Side-chain swaps in a minibinder against an invasion associated locus B family protein

The target was an invasion associated locus B family protein from Alphaproteobacteria, possibly a single domain of it: MMRSVFVAAGVAAAALTLSQPASGQDQPPDKWVMYCSSDGGRDCGAQATIDGNSLLGQFLVMRYSAAYKKISVVGDGQGVRASIQVDSNPFISTSICGQGICQFDEGKSAELLQQLRTGSQIQVQLELQGTMAGPFTQSLRGFDRELQRAIQAQRGG

The starting design was this 64-residue minibinder: MTDEEIFQMFLDYAKELKEKHGIRVAVIPSEGSLADPTAVLKSPEGKVEVTREEFLEIVNKLLN

In silico complex, binder last:
């Protein structure tokens, strides 16, 4: 079958999906979107839902609030610790996750933001009570654009 | 109810949706308010982000 790749010359369509070894980085739609809170936009920012192609449906939501200048990571459970690596920089981890919400303190959020705005990809993971989500890789394509949209929406109304 | 109790109620609903319907839910609080979260729901059929009100409508339909 190898094998099957040979036999599937018509798998040229499937081969097209595999012709780009880092294809997830080249073509998938941008995962970063602007959000605004429903209270007239007092909390706008950029967020992404990150699933790392998990067939089991595991996913994380990573959010940067422009108004509060904080990064948070949530999953489908109570978070114990979140860790983020931008490109080849060291991982940065949260200290305390209040009520299962893993928020990076102001200093860590500022350090990460500088890396996020000029970086290419992240790895993000969330330790949950009893399991681990990730680490998942996510492209940063679109992050700065959506952050700028959020800043504009926050201040311009 | 306190904001913390309201947020815990949403977390409890999320747990129930997972247990009863296989729906994974990330409950995302607004900065400055635990009482007005949004949520991302994911199932084999896809994923959707919903407001607090939409989440409660889903809860009512699937858990009541």
């Amino acid at each position: 079958m190898m094998r099957s790749v040979f036999v599937a010359a018509g798998v040229a369509a499937a081969a097209l999906t595999l012709s780009q070894p880092a294809s997830g980085q080249d073509q998938p739609p941008d995962k970063w979107v602007m959000y605004c809170s429903s209270d007239g936009g007092r909390d706008c920012g950029a967020q992404a839902t990150i699933d790392g192609n998990s067939l089991l449906g595991q996913f994380l939501v990573m959010r940067y609030s422009a108004a509060y200048k904080k990064i948070s990571v949530v999953g489908d459970g109570q978070g114990v610790r979140a860790s983020i690596q931008v490109d080849s920089n060291p991982f940065i981890s949260t200290s305390i996750c209040g009520q299962g919400i893993c928020q990076f303190d102001e200093g860590k959020s500022a350090e990460l933001l500088q890396q996020l705005r000029t970086g290419s990809q992240i790895q993000v993971q969330l330790e949950l009570q009893g399991t681990m989500a990730g680490p998942f890789t996510q492209s940063l394509r679109g992050f700065d654009r959506e952050l700028q949209r959020a800043i504009q929406a926050q201040r311009g109304g | 109810m306190t904001d913390e109790e309201i947020f815990q109620m949403f977390l409890d609903y999320a747990k129930e949706l997972k247990e009863k319907h296989g729906i994974r839910v990330a409950v995302i609080p607004s900065e400055g308010s635990l009482a007005d979260p949004t949520a991302v729901l994911k199932s084999p059929e896809g994923k959707v982000e919903v407001t607090r009100e939409e989440f409660l409508e889903i809860v009512n339909k699937l858990l009541n």

All structures and effects described here were computed, and none has been confirmed by experiment.

The first variant made the swap V27R in the starting design, and predicted affinity decreased sharply. V27, in the binder's first strand, had only grazed target V74, and with arginine there the model could not place the binder reliably. The long, charged side chain may not have fitted this part of the strand. The starting design remained the template, meaning the best design so far, on which the next variant was built.

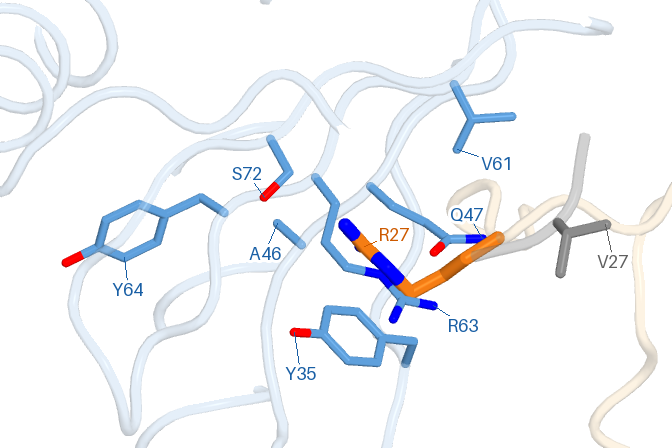
V27R laid onto the earlier pose near target V61, R63 and S72, with the old side chain gray, the new one orange and target residues blue. Dashes in these pictures mark polar contacts in a single prediction; only those that persist from model to model count as bonds in the text.

With I28M+D36E+K47E, the binder was predicted to bind worse. M28, in the first strand, kept isoleucine's packing against target V61, R63 and V74. The loop residue D36 had hydrogen-bonded to target S38, whereas E36 made no lasting contact. In the third strand, E47 still lay against target T49 but traded one like-charged neighbor, target K31, for another, target D51. The cost could not be assigned to one swap, and none was kept.

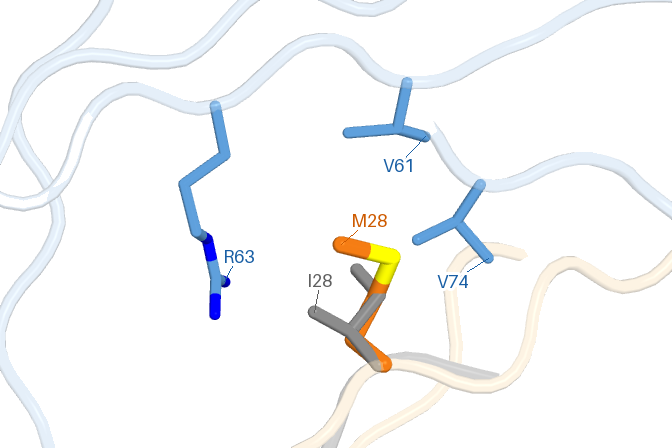
I28M beside target V61, R63 and V74, with the old binder laid onto the new pose.

For P29W, the predicted effect was strongly negative. P29, in the first strand, had rested against target I101, and the variant had no dependable binding pose. Tryptophan is much larger than proline and lacks its backbone constraint, so either crowding or a changed backbone could have been responsible. The template kept proline.

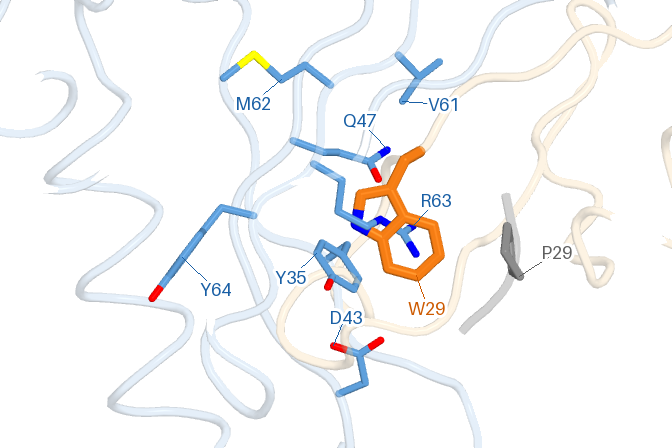
P29W laid onto the earlier pose near target D43, V61 and R63.

R24S+A26Y+K42S was far less likely to bind, by the model, and was discarded. In the template, R24 in the first strand and K42 in the second formed salt bridges with target D76 and D51, respectively, and both lay against target F59. A26, also in the first strand, fitted against target F59 and G75. The variant could not be positioned with confidence. Serines cannot replace those salt bridges, and tyrosine needs more room, so several causes were plausible.

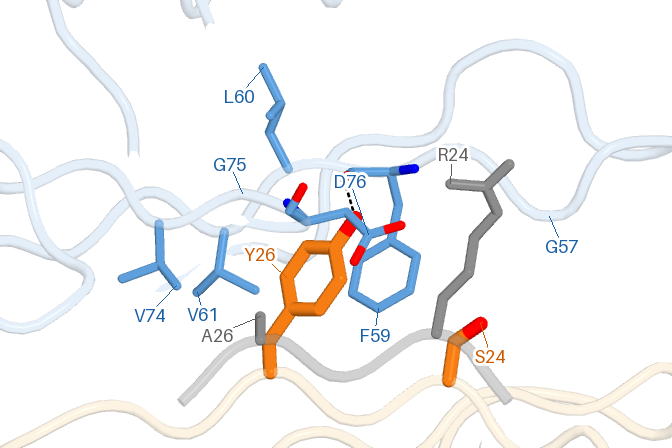
A26Y and R24S with target G57, F59, G75 and D76.

K47I increased predicted affinity. Like the lysine before it, I47 packed against target T49, but it no longer put a positive charge near target K31. Since lysine and glutamate had each met a like charge here, an uncharged side chain probably suited the site better, and isoleucine also favors strands. Although binder E4 lost its contact with target Q99, this variant became the template.

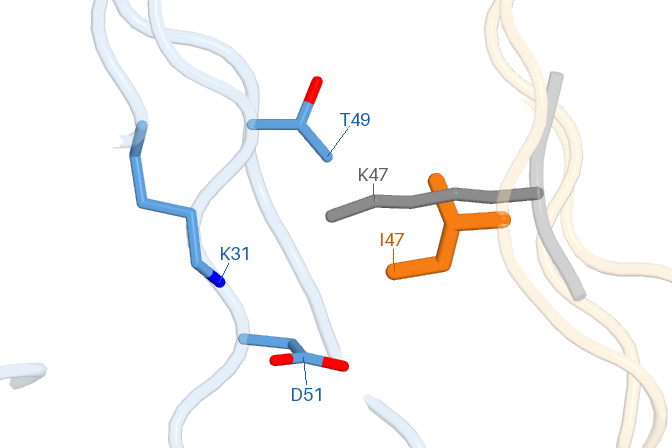
K47I with target K31, T49 and D51.

The predicted effect of G32A was positive. G32, in the loop after the first strand, had made no consistent target contact, while alanine brushed target D39, R42, D43 and Y68. The binder shifted, and F7 in its first helix came against target Q99. Such light contacts hardly explained the gain, though replacing a flexible glycine may have steadied the loop. A32 joined I47 in the template.

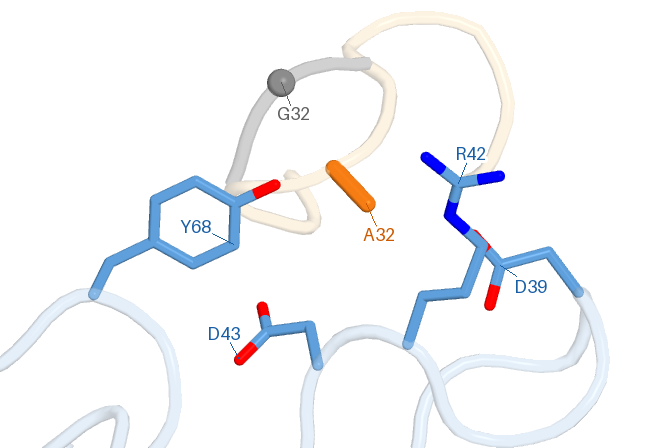
G32A with target D39, R42, D43 and Y68.

A26Y, now on its own, was predicted to bind much worse. Tyrosine extended alanine's packing on target F59 and G75 to V74 and D76, and hydrogen-bonded to the backbone of F59 and D76. However, the binder moved, and its P29 lost a backbone hydrogen bond to target R63. The ring probably pushed the strand out of place, showing that added local contacts need not improve an interface. The swap was dropped.

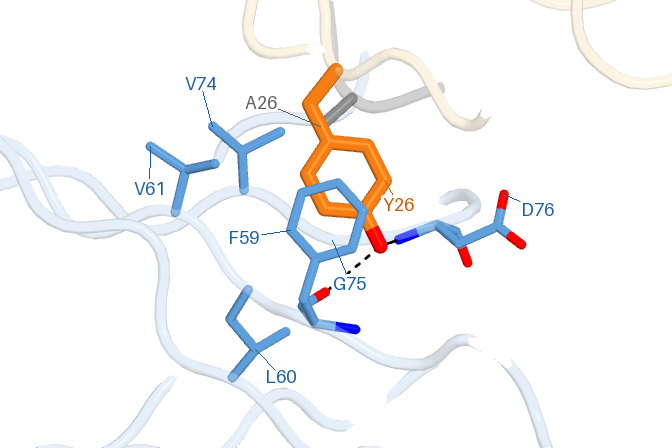
A26Y with target F59, V74, G75 and D76.

A26S left predicted affinity essentially unchanged. Serine preserved the packing on target F59 and G75 and hydrogen-bonded to the backbone of target V74 and G75. Contacts also appeared elsewhere, including binder P44 against target L56, without a net benefit. Taken with tyrosine, this suggested that small size mattered more here than polarity. The template retained alanine.

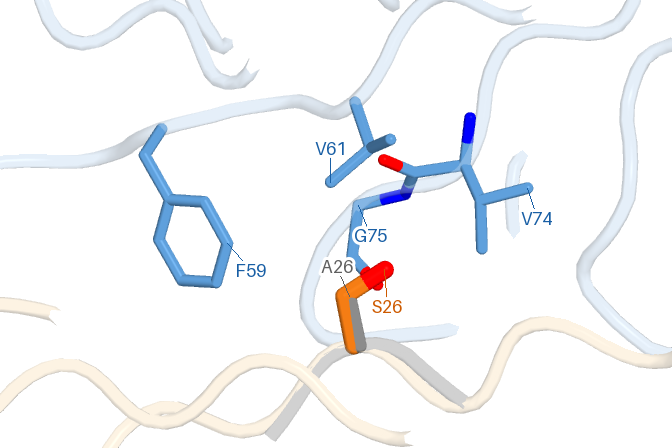
A26S with target F59, V74 and G75.

R24F+V25K+T38Q brought a large decrease in predicted affinity. Binder R24 had paired with target D76, its neighbor V25 had lightly touched target F59, G75 and D76, and T38 in the second strand had hydrogen-bonded to target R63. No reliable pose remained. Phenylalanine could not supply the salt bridge, but the other swaps might have mattered as much, and all were set aside.

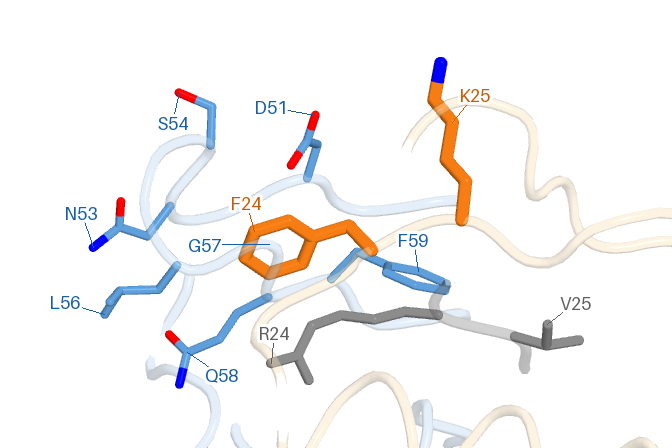
R24F and V25K laid onto the earlier pose near target G57, Q58 and F59.

L11M was about as likely to bind as the template, by the model, and was not adopted. L11, in the first helix, had packed against target Q99, while methionine only skimmed target G100. That particular leucine contact seemed dispensable.

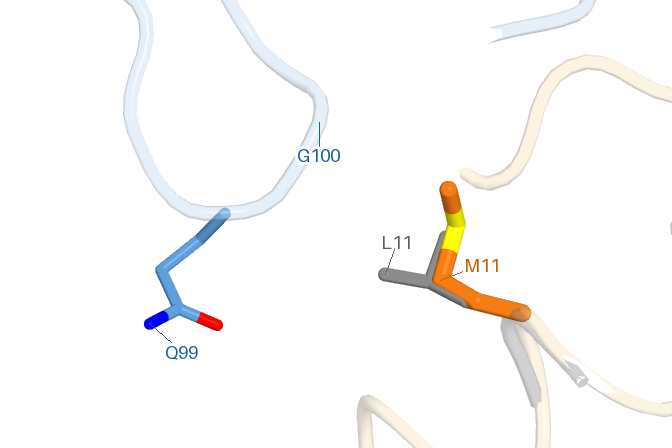
L11M with target Q99 and G100.

E4R+K18E+R24E had a strongly negative predicted effect. In the first helix, E4 had been in slight contact with target Q99, and K18 with target D76, the salt-bridge partner of binder R24. After these charge reversals, the model found no convincing pose. Repulsion between D76 and the new glutamates was a reasonable, though unisolated, explanation. The template stood.

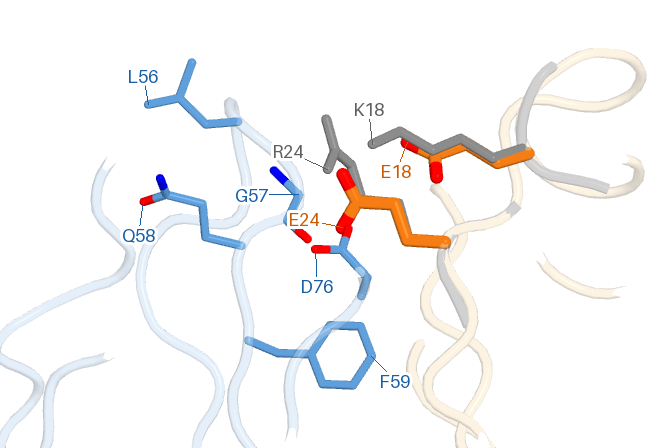
R24E and K18E laid onto the earlier pose near target F59 and D76.

D36N+V40Y+K42L was predicted to bind far worse and was not kept. N36 lost aspartate's hydrogen bonds to target S38. In the second strand, Y40 retained valine's packing on target F59 and V61, reached target T49 and hydrogen-bonded to target Q47, but binder I28 lost touch with V61. L42 stayed against target G57 and F59 without the salt bridge to D51. Crowding by tyrosine and the missing charge pair were both possible causes.

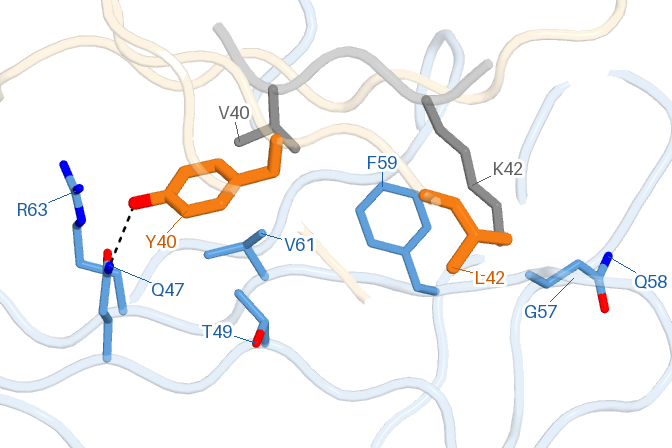
V40Y and K42L with target Q47, T49, F59 and V61.

D36M made no appreciable difference to predicted affinity. Methionine gave up the hydrogen bonds to target S38, while binder S30 and E31 gained hydrogen bonds to target D39 and S72, respectively. The S38 bonds thus appeared replaceable, which cast suspicion on the other swaps in the previous variant. D36 stayed in the template.

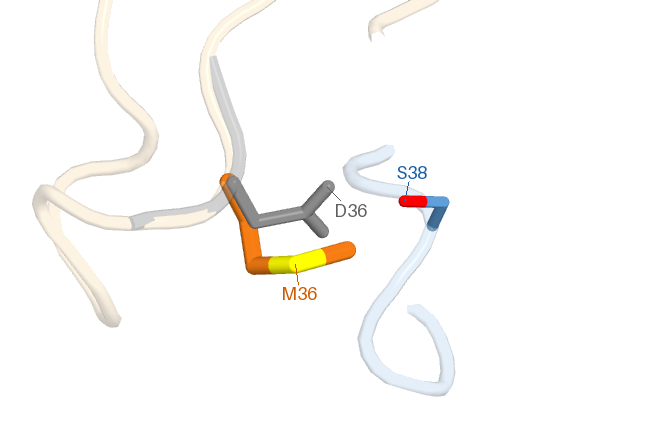
D36M beside target S38, with the old binder laid onto the new pose.

E4Q+L11F+E31D was less likely to bind, by the model. Q4 packed more closely on target Q99, while F11 left Q99 for target G77 and Q78. In the loop, D31 kept glutamate's backbone hydrogen bond to target D43, its packing on Y68 and its hydrogen bond to Q103, but brought its negative charge close to D43. That repulsion may have contributed, although the helix swaps could not be excluded. None was carried forward.

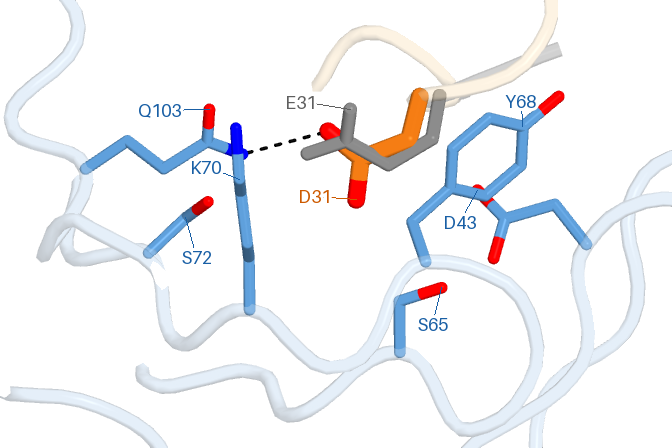
E31D with target D43, Y68 and Q103.

With L11D+I28V+E49W, predicted affinity decreased steeply. Binder L11 had lain against target Q99, I28 against target V61, R63 and V74, and E49 in the third strand had hydrogen-bonded to target T49. The variant's placement was too uncertain to show new contacts. A charge in place of leucine, reduced packing from valine or the bulk of tryptophan could each have hurt. The template was left as it was.

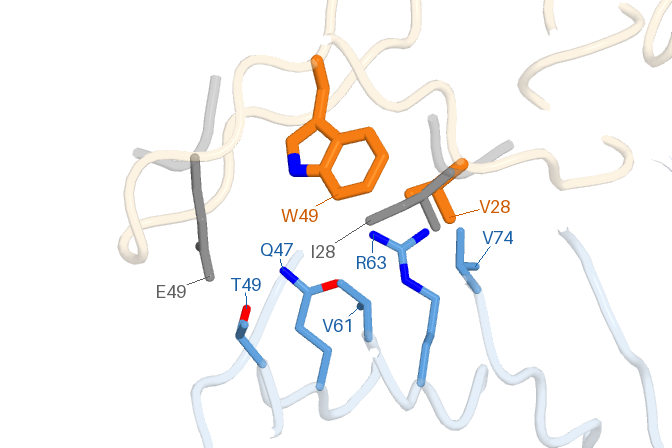
I28V and E49W with target Q47, T49, V61, R63 and V74.

The predicted effect of F7Y was neutral. Tyrosine maintained phenylalanine's packing on target Q99 and added a hydrogen bond to that residue's backbone. A new hydrogen bond often only replaces one to water, which may explain the lack of gain. The template kept F7.

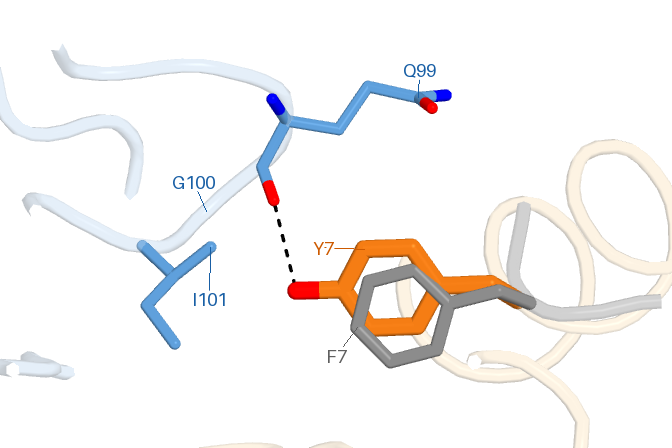
F7Y with target Q99, G100 and I101.

Y13F+E31M+P37L was predicted to bind better and became the template. Neither position 13, in the first helix, nor position 37, in the second strand, touched the target steadily before or after. M31 lost the hydrogen bond to target Q103, but kept the contacts with D43 and Y68 and added packing on S65 and K70. Binder S30 and A32 settled against target D43 and R42, respectively, while F7 left Q99. Removing a negative charge beside D43 plausibly helped, but the other swaps could have acted through the binder's fold, so the credit was shared.

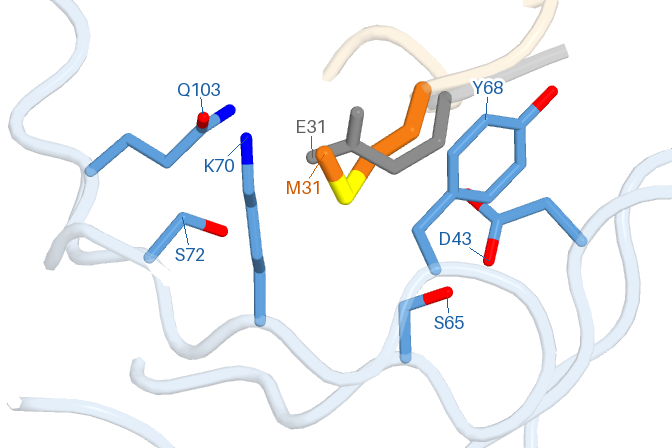
E31M with target D43, S65, Y68, K70 and Q103.

That variant was the best overall. It carried Y13F+E31M+G32A+P37L+K47I, had a confidently modelled interface and was predicted to bind far better than the start: MTDEEIFQMFLDFAKELKEKHGIRVAVIPSMASLADLTAVLKSPEGIVEVTREEFLEIVNKLLN

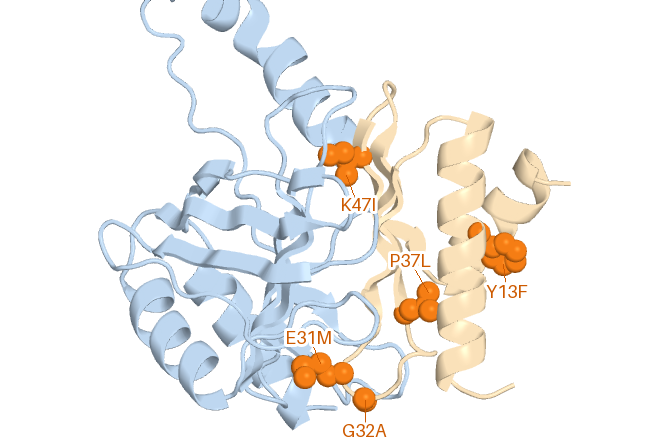
The final complex, with the target pale blue, the binder pale orange and the side chains that differ from the start as orange spheres.

In sum, the predictions favored a binder whose strands covered target F59, V61, R63 and V74, using a small residue at position 26, proline at 29 and moderately sized hydrophobic residues at 28 and 40. The best design also kept positive charges at binder positions 18 and 24 facing target D76, and at 42 facing target D51, although these were only tested in combinations. The model preferred uncharged isoleucine at 47 against target T49, alanine over glycine at 32 and, less certainly, methionine at 31 beside target D43 and Y68. Binder positions 7, 11 and 36 tolerated the single swaps tried. The predictions argued against large side chains at 26, 27 and 29, against placing like charges together, and against assuming that an extra hydrogen bond would improve binding.